The target was large ribosomal subunit protein uL22, a ribosome component from the Microgenomates group of bacteria. The sequence used may represent just one domain.

Target sequence: MQVKAEAKYLPISPRKVRLVADLIRGKSMGESLVLLENIPKKGAYFLKKLIYSASANAVNNLNLKEENLVVNQLLVDEGPRVKRMDKSHGARFNRGIIRKRTSHVKVILEERKNK

Starting nanobody sequence: QVQLQESGGGLVQAGGSLRLSCAASGTLSDGISMGWYRQAPGKEREFVAAIDFFGNTNYADSVKGRFTISRDNAKNTVYLQMNSLKPEDTAVYYCAVTLGYGRRPRLKIYWGQGTQVTVSS

Here is the predicted structure of the unmutated complex.
């Protein structure tokens, strides 16, 4: 059984998220959370929250056991760039626009059913 | 420590609507999801609806299409809009907040005191 959670429009670039995602993809949920706790990066913060969210759904709503969950997939997609005006505006037009990258991330937890 | 203040319950006729609120206070920095469970007399407490930090929602099959969960992150408040109420929706409704703790996956559920919802035919 698979459990999914998605976070859209995260204020972090896909490259930065993928660096952290690559460290935990395929690991057990417990191992992943331990690793993420020790990484002081924005990507680790968001991935930790997302994994906990999927696990809360699995445990509380679907009655799955925490110890049986594996991070099966972590899908990181580029989201839209968010335009922001630079309030310090100068004579140059392009200096007044700042584009921030965003990310869409989906975690898929899978129940380990090995007997 | 998490404290939960529920409101909005009461008596309503079948087909009617109610909106439940639950305000959470205290240490919520690790808050993952907020939701509602219910317990009818003689039955076990059952899941109703939940919404997580990112806005993902989940509903029990018995309430899909009739109940809508939402949250206000600035106020740490979750709302349950209950439409098209039926007598079988009669129960004590409990607010729940799920937090994640520590290095291992540890989920802790904090419960409110409950609010009675009674749907008369």
């Amino acid at each position: 059984m698979q459990v999914k959670a998605e976070a859209k429009y995260l204020p972090i670039s896909p490259r930065k998220v993928r660096l952290v995602a690559d460290l935990i993809r395929g690991k057990s949920m417990g191992e992943s959370l331990v690793l993420l706790e020790n990484i002081p990066k924005k990507g680790a913060y968001f991935l930790k929250k997302l994994i906990y969210s999927a696990s809360a759904n699995a445990v509380n709503n679907l009655n799955l056991k925490e110890e049986n969950l594996v991070v099966n997939q972590l899908l990181v997609d580029e989201g839209p760039r968010v335009k922001r005006m630079d309030k310090s505006h100068g004579a140059r037009f392009n200096r007044g626009i700042i584009r921030k990258r965003t990310s869409h991330v989906k975690v898929i937890l899978e129940e380990r059913k090995n007997k | 420590q998490v404290q939960l203040q529920e409101s909005g319950g009461g008596l309503v006729q079948a087909g009617g609507s109610l909106r439940l609120s639950c305000a959470a206070s205290g240490t919520l920095s690790d808050g993952i999801s907020m939701g509602w469970y219910r317990q009818a007399p003689g039955k076990e407490r059952e899941f109703v609806a939940a919404i997580d930090f990112f806005g993902n929602t989940n509903y029990a099959d018995s309430v899909k299409g009739r109940f809508t969960i939402s949250r206000d992150n600035a106020k740490n408040t979750v709302y349950l809009q209950m439409n098209s109420l039926k007598p079988e929706d009669t129960a004590v409704y409990y607010c729940a907040v799920t937090l994640g703790y520590g290095r291992r996956p540890r989920l802790k559920i904090y419960w409110g005191q409950g609010t009675q919802v009674t749907v008369s035919s």

The site was a largely helical surface, including target Lys49, Tyr52, Ser53 and Asn60, bordered by a strand carrying Glu6 and Ala7. The nanobody met it with its three binding loops (CDR1 to CDR3) and nearby framework. Numbering ran sequentially along each chain, without an antibody scheme.

All structures and binding effects described here were predicted by computation, and none was measured. Each design made substitutions in the reference, the best binder so far, which began as the starting nanobody.

## Design 1: position 105

Changing proline 105 to leucine in CDR3 left predicted affinity about the same. Leucine kept contact with target Met29, Leu33 and Glu66, gave up Gly30, and reached Tyr52 and Ser55. The trade was apparently even, and proline stayed.

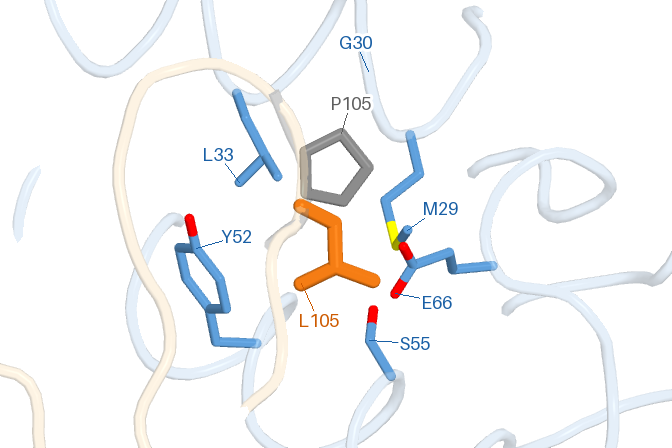
Proline 105 (gray) to leucine (orange), with target residues in blue, including Met29, Leu33, Tyr52 and Glu66. The close-ups each come from a single predicted structure, whose polar contacts are dashed; some don't hold up in repeat predictions, and the text doesn't count them.

## Design 2: positions 29 and 57

With serine 29 to aspartate in CDR1 and threonine 57 to isoleucine in CDR2, predicted affinity rose. Binder residue 29 kept its backbone hydrogen bond to target Lys49, while residue 57 had no stable contact before or after. The contacts did not explain the gain or single out either substitution. Both entered the reference.

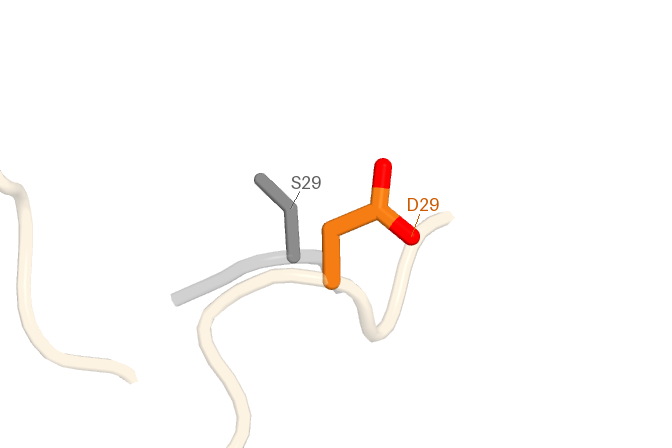
Serine 29 to aspartate, with no target residue near enough to draw.

## Design 3: positions 56 and 103

Asparagine 56 to histidine in CDR2, with arginine 103 to histidine in CDR3, was predicted to bind far more weakly. Binder Asn56 had rested on target Ala5 and hydrogen-bonded to the Glu6 backbone, whereas Arg103 only grazed Glu37. The variant could not be placed reliably, leaving the cause uncertain, and was dropped.

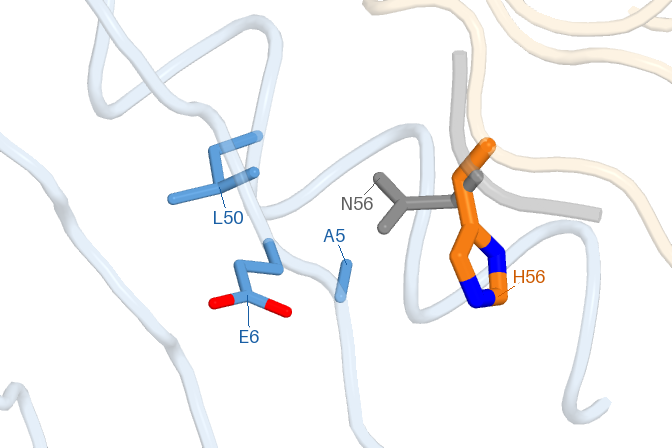
Asparagine 56 to histidine, beside target Ala5, Glu6 and Leu50.

## Design 4: positions 54 and 102

Predicted affinity fell sharply for phenylalanine 54 to histidine in CDR2 plus glycine 102 to alanine in CDR3. No dependable binding arrangement emerged. Binder Phe54 had lain against target Ala7, Leu10, Lys49 and Leu50, a largely nonpolar patch that may suit histidine poorly. Gly102 only brushed target Glu37, but its flexibility could also have mattered. Neither substitution was kept.

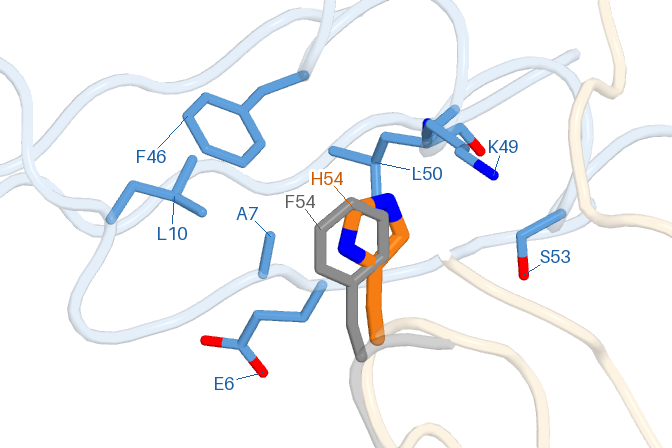
Phenylalanine 54 to histidine, laid onto the earlier pose, among target Ala7, Leu10, Lys49 and Leu50.

## Design 5: positions 53 and 100

This design combined phenylalanine 53 to tryptophan in CDR2 with glycine 100 to histidine in CDR3, and was predicted to bind more weakly. Tryptophan still leaned on target Lys49, and histidine added packing and a hydrogen bond at target Tyr52, which glycine had scarcely reached. However, binder Tyr101 lost its backbone bond to Tyr52, and binder Phe54 left target Leu10. The added bulk may have displaced its neighbors, and the reference stood.

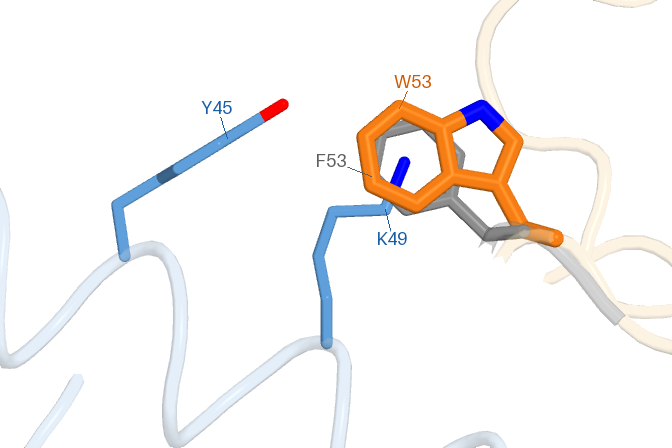
Phenylalanine 53 to tryptophan, beside target Tyr45 and Lys49.

## Design 6: position 31

Glycine 31 to aspartate in CDR1 made little difference to predicted affinity. Its backbone bond to target Lys49 persisted, but the new acid formed no salt bridge there. One appeared elsewhere, between binder Arg106 and target Glu66, without net benefit. Glycine remained.

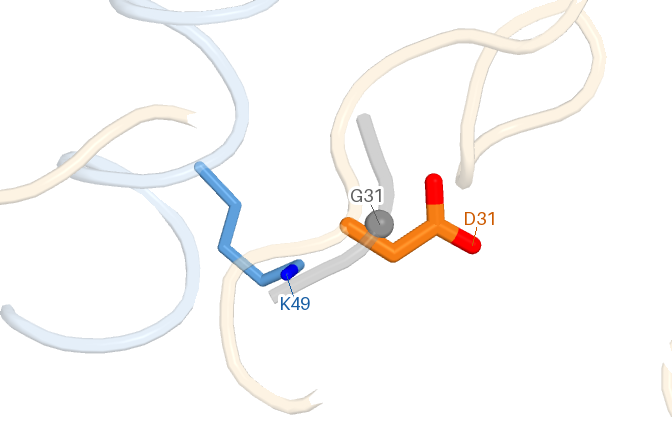
Glycine 31 to aspartate, beside target Lys49.

## Design 7: positions 30 and 102

Pairing aspartate 30 to threonine in CDR1 with glycine 102 to histidine made predicted affinity fall steeply. The original residues had only skimmed target Lys49 and Glu37, respectively, and the variant's placement was unreliable. As in design 4, the loop may have needed glycine's backbone freedom, though that substitution was not isolated. The pair was discarded.

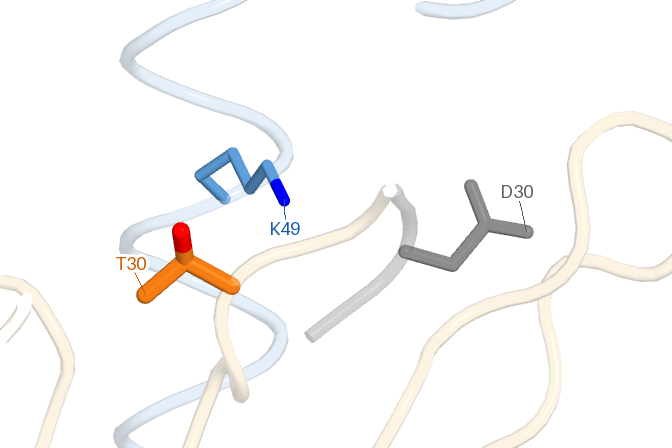
Aspartate 30 to threonine, laid onto the earlier pose, near target Lys49.

## Design 8: position 106

Predicted affinity held roughly steady with arginine 106 to lysine in CDR3. Arginine had made glancing contact with target Tyr52, and lysine did likewise with Tyr52 and Glu66. Keeping the charge at a lightly engaged position apparently changed little, and arginine stayed.

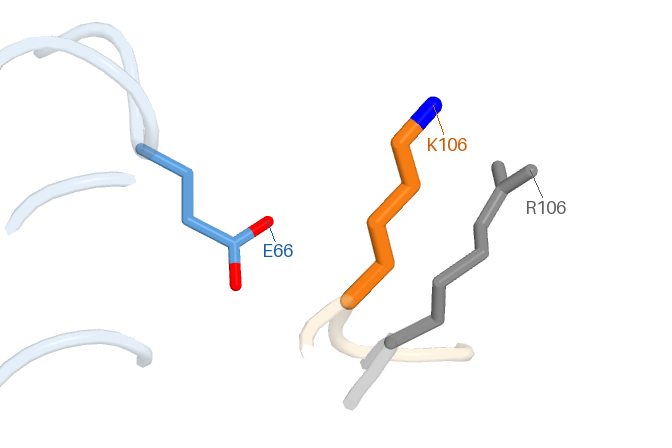
Arginine 106 to lysine, near target Glu66.

## Design 9: positions 53 and 100

Phenylalanine 53 to leucine, together with glycine 100 to asparagine, was predicted to bind more weakly. Leucine kept the packing on target Lys49, and asparagine packed against and hydrogen-bonded to target Tyr52. Binder Asp30 gained a salt bridge to Lys49, and binder Asn58 met target Asn57. Yet binder Tyr101 again lost its backbone bond to Tyr52, suggesting that the new contacts came at the expense of CDR3's fit. The reference was retained.

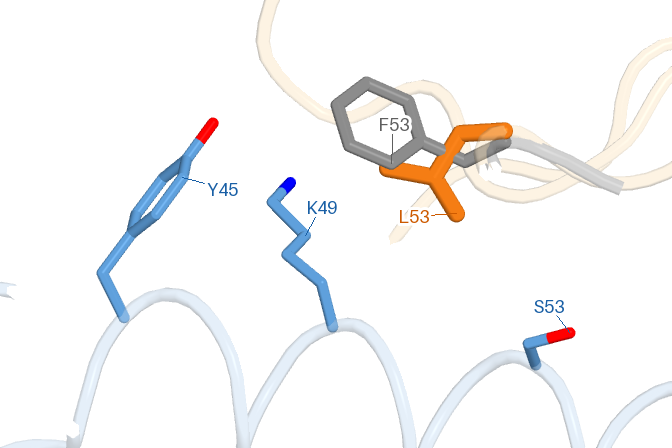
Phenylalanine 53 to leucine, near target Tyr45, Lys49 and Ser53.

## Design 10: position 31

Predicted affinity rose with glycine 31 to leucine. The backbone bond to target Lys49 remained, and binder Gly102 gained one to target Tyr52. Leucine added no packing on the target, so it may have helped by settling the loops. Because aspartate had been neutral here, simply removing glycine did not seem sufficient. This design became the reference.

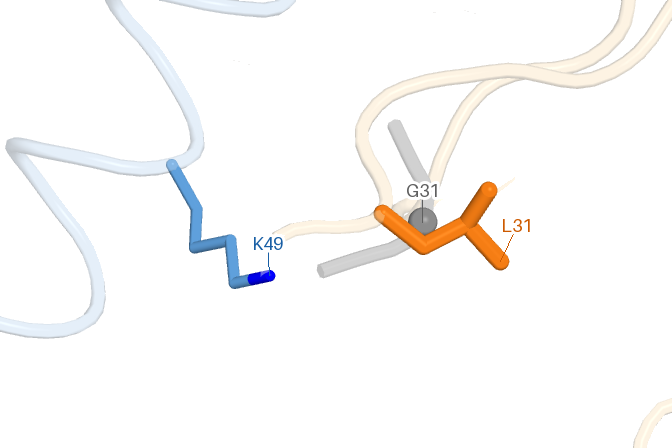
Glycine 31 to leucine, beside target Lys49.

## Design 11: positions 53 and 107

Phenylalanine 53 to aspartate and leucine 107 to arginine in CDR3 together left predicted affinity essentially level. Aspartate exchanged packing on target Lys49 for a salt bridge. Arginine bridged to target Glu66 and kept Tyr52, but abandoned Ser55, Ala56 and Val59.

The binder shifted, gaining contacts with target Ala5, Tyr45 and Asn57 while losing hydrogen bonds from its Tyr37 to target Asn60 and from its CDR3 backbone to Tyr52. Gains and losses seemingly canceled, and the reference stood.

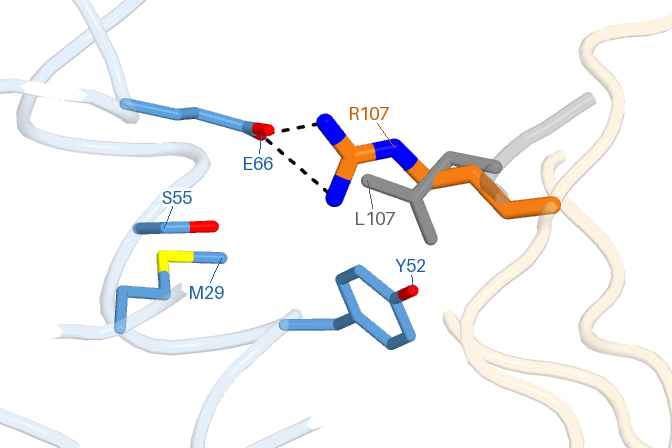
Leucine 107 to arginine, with the old binder laid onto the new pose, near target Met29, Tyr52, Ser55 and Glu66.

## Design 12: positions 53 and 54

With phenylalanine 53 to methionine and phenylalanine 54 to arginine, the nanobody was predicted to bind much more weakly. No trustworthy pose was found. The rings had covered target Lys49 and the patch around Leu10 and Leu50. Burying arginine's charge there would plausibly be costly, although methionine may have contributed. Both phenylalanines stayed.

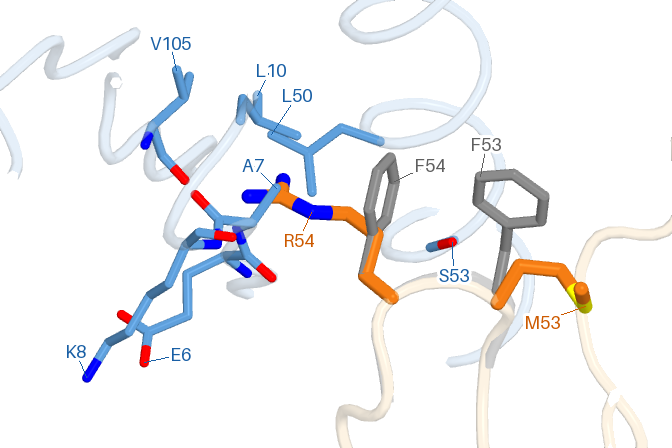
Phenylalanine 54 to arginine and phenylalanine 53 to methionine, laid onto the earlier pose, near target Ala7, Leu10 and Leu50.

## Design 13: positions 53 and 56

Predicted affinity fell a long way after phenylalanine 53 to histidine and asparagine 56 to valine. The binding arrangement became uncertain. Valine's side chain could not reproduce asparagine's hydrogen bond to the target Glu6 backbone, and histidine offered target Lys49 a more polar ring. Either could have been responsible, and neither was kept.

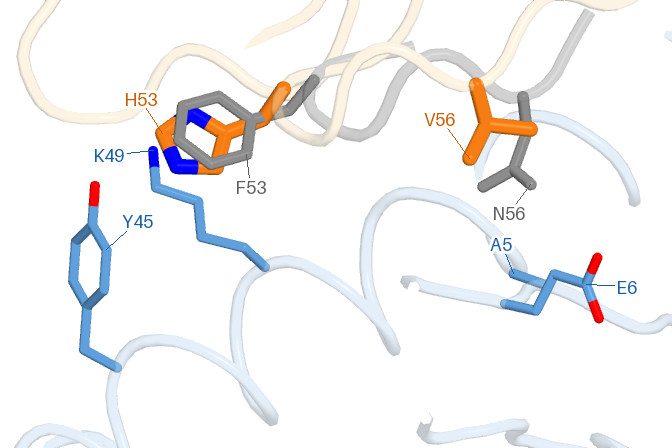
Phenylalanine 53 to histidine and asparagine 56 to valine, near target Ala5, Glu6, Tyr45 and Lys49.

## Design 14: positions 52 and 101

Aspartate 52 to leucine in CDR2, alongside tyrosine 101 to arginine in CDR3, brought a large fall in predicted affinity. Binder Asp52 had sat against target Ser53, but leucine hardly reached it, and binder Ile32 lost that contact too. Arginine preserved the backbone bond to target Tyr52. The disruption therefore seemed to center on Ser53, though the new positive charge could also have hurt. The design was set aside.

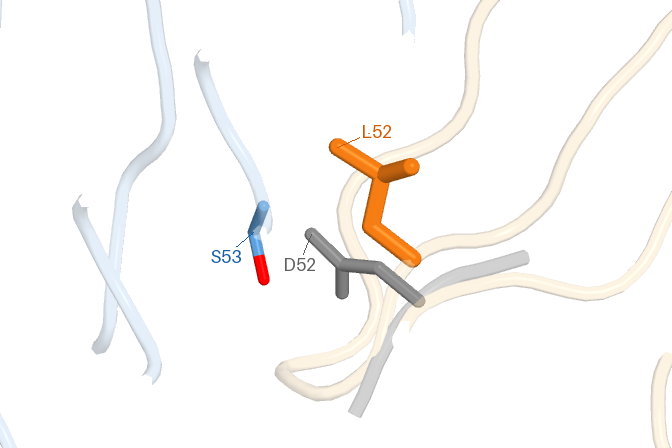
Aspartate 52 to leucine, beside target Ser53.

## Design 15: position 56

On its own, asparagine 56 to histidine was predicted to bind more weakly. Histidine still touched target Glu6 but lost the hydrogen bond to its backbone, and binder Tyr37 lost its bond to target Asn60. Consistent with designs 3 and 13, asparagine's compact amide appeared well matched to this strand, and it stayed.

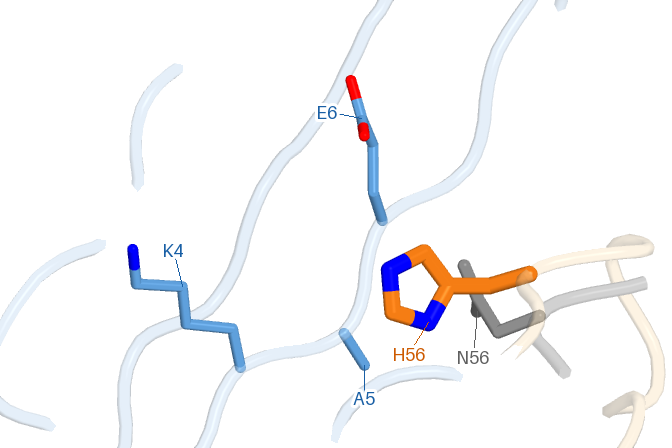
Asparagine 56 to histidine, beside target Lys4, Ala5 and Glu6.

## Design 16: positions 52 and 106

Predicted affinity fell heavily with aspartate 52 to tyrosine and arginine 106 to glutamine. Tyrosine extended from target Ser53 to Asn57, and binder Asn58 gained a hydrogen bond to Asn57. Glutamine lost the backbone bond that Arg106 had made to target Glu66, and the bond from binder Tyr37 to target Asn60 disappeared. As in design 14, a larger, uncharged residue at position 52 may have fitted poorly. The pair was dropped.

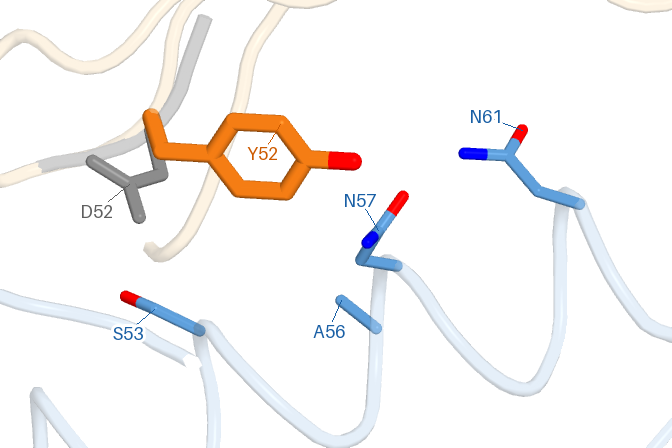
Aspartate 52 to tyrosine, near target Ser53, Ala56, Asn57 and Asn61.

## Design 17: positions 53 and 100

Phenylalanine 53 to leucine and glycine 100 to asparagine, now alongside Leu31, were again predicted to bind more weakly. Leu53 made only light contact with target Lys49 and Ser53. Asn100 packed on target Tyr52 and hydrogen-bonded to Lys49, which also gained a salt bridge from binder Asp30. However, backbone bonds from binder Leu31 to Lys49, and from Tyr101 and Gly102 to Tyr52, were lost. The loops appeared to have been unseated, and the reference stood.

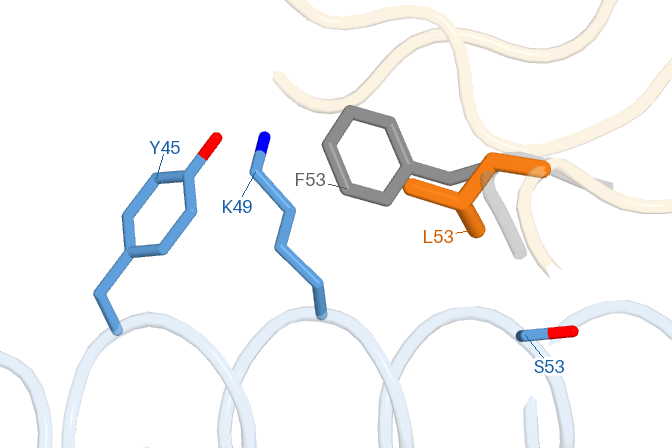
Phenylalanine 53 to leucine, near target Tyr45, Lys49 and Ser53.

## Design 18: positions 101 and 109

Tyrosine 101 to glutamate plus isoleucine 109 to asparagine, both in CDR3, was predicted to bind more tightly. Glutamate kept the backbone bond to target Tyr52, while asparagine replaced packing on target Asn60 with a hydrogen bond. Binder Asn58 also bonded to target Asn57, although binder Tyr37 and Gly102 lost their hydrogen bonds. An amide plausibly suited polar Asn60, and an acid might complement this lysine-rich target, but the effects were not separated. Both substitutions were kept.

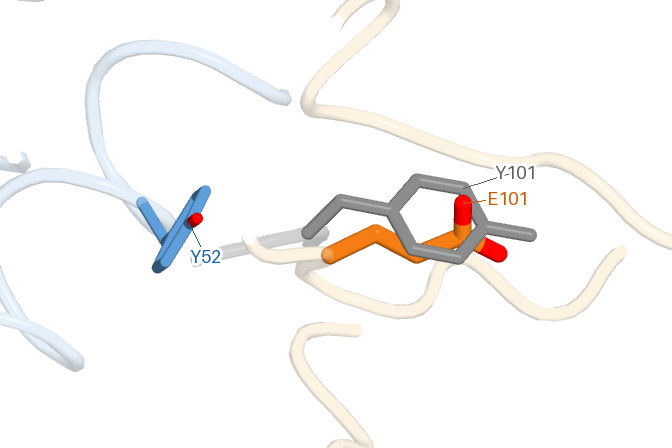
Tyrosine 101 to glutamate, beside target Tyr52.

## What the predictions favored

Design 18 was the best overall, carrying Asp29, Leu31, Ile57, Glu101 and Asn109. It was predicted to bind far more tightly than the starting nanobody, with moderate confidence in the modeled interface.

Final sequence: QVQLQESGGGLVQAGGSLRLSCAASGTLDDLISMGWYRQAPGKEREFVAAIDFFGNINYADSVKGRFTISRDNAKNTVYLQMNSLKPEDTAVYYCAVTLGEGRRPRLKNYWGQGTQVTVSS

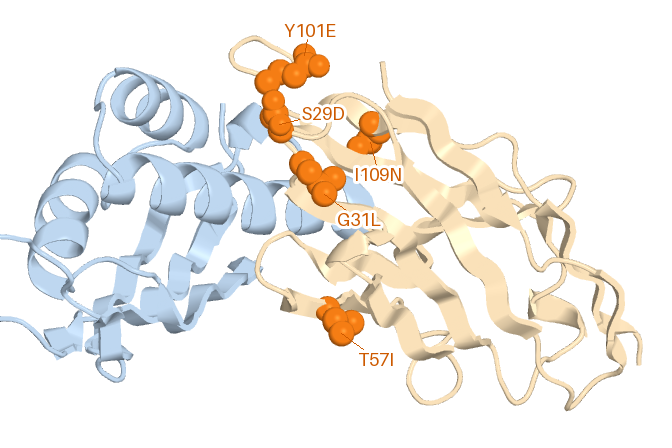
The final complex, with the target pale blue, the binder pale orange and the changed side chains as orange spheres.

The predictions favored a nonpolar ring at binder position 54 against target Ala7, Leu10 and Leu50, with Phe53 on target Lys49 and Ile32 on target Tyr52 and Ser53. Around this packing they favored compact polar side chains: binder Asp52 at target Ser53, Asn56 at the Glu6 backbone, Asn58 at Asn57, and Thr98 and Asn109 at Asn60. Binder Leu107 covered target Ala56 and Val59, and Arg106 paired with Glu66, though both tolerated some change.

Binder positions 29, 31 and 101 held target Lys49 and Tyr52 through their backbones, with leucine preferred at 31. The changes to avoid were replacing Asn56 and, on evidence from paired substitutions only, enlarging Gly100, Gly102 or Asp52, or making position 54 polar. Extra hydrogen bonds and salt bridges did not reliably raise predicted affinity, particularly when existing backbone bonds were lost along the way.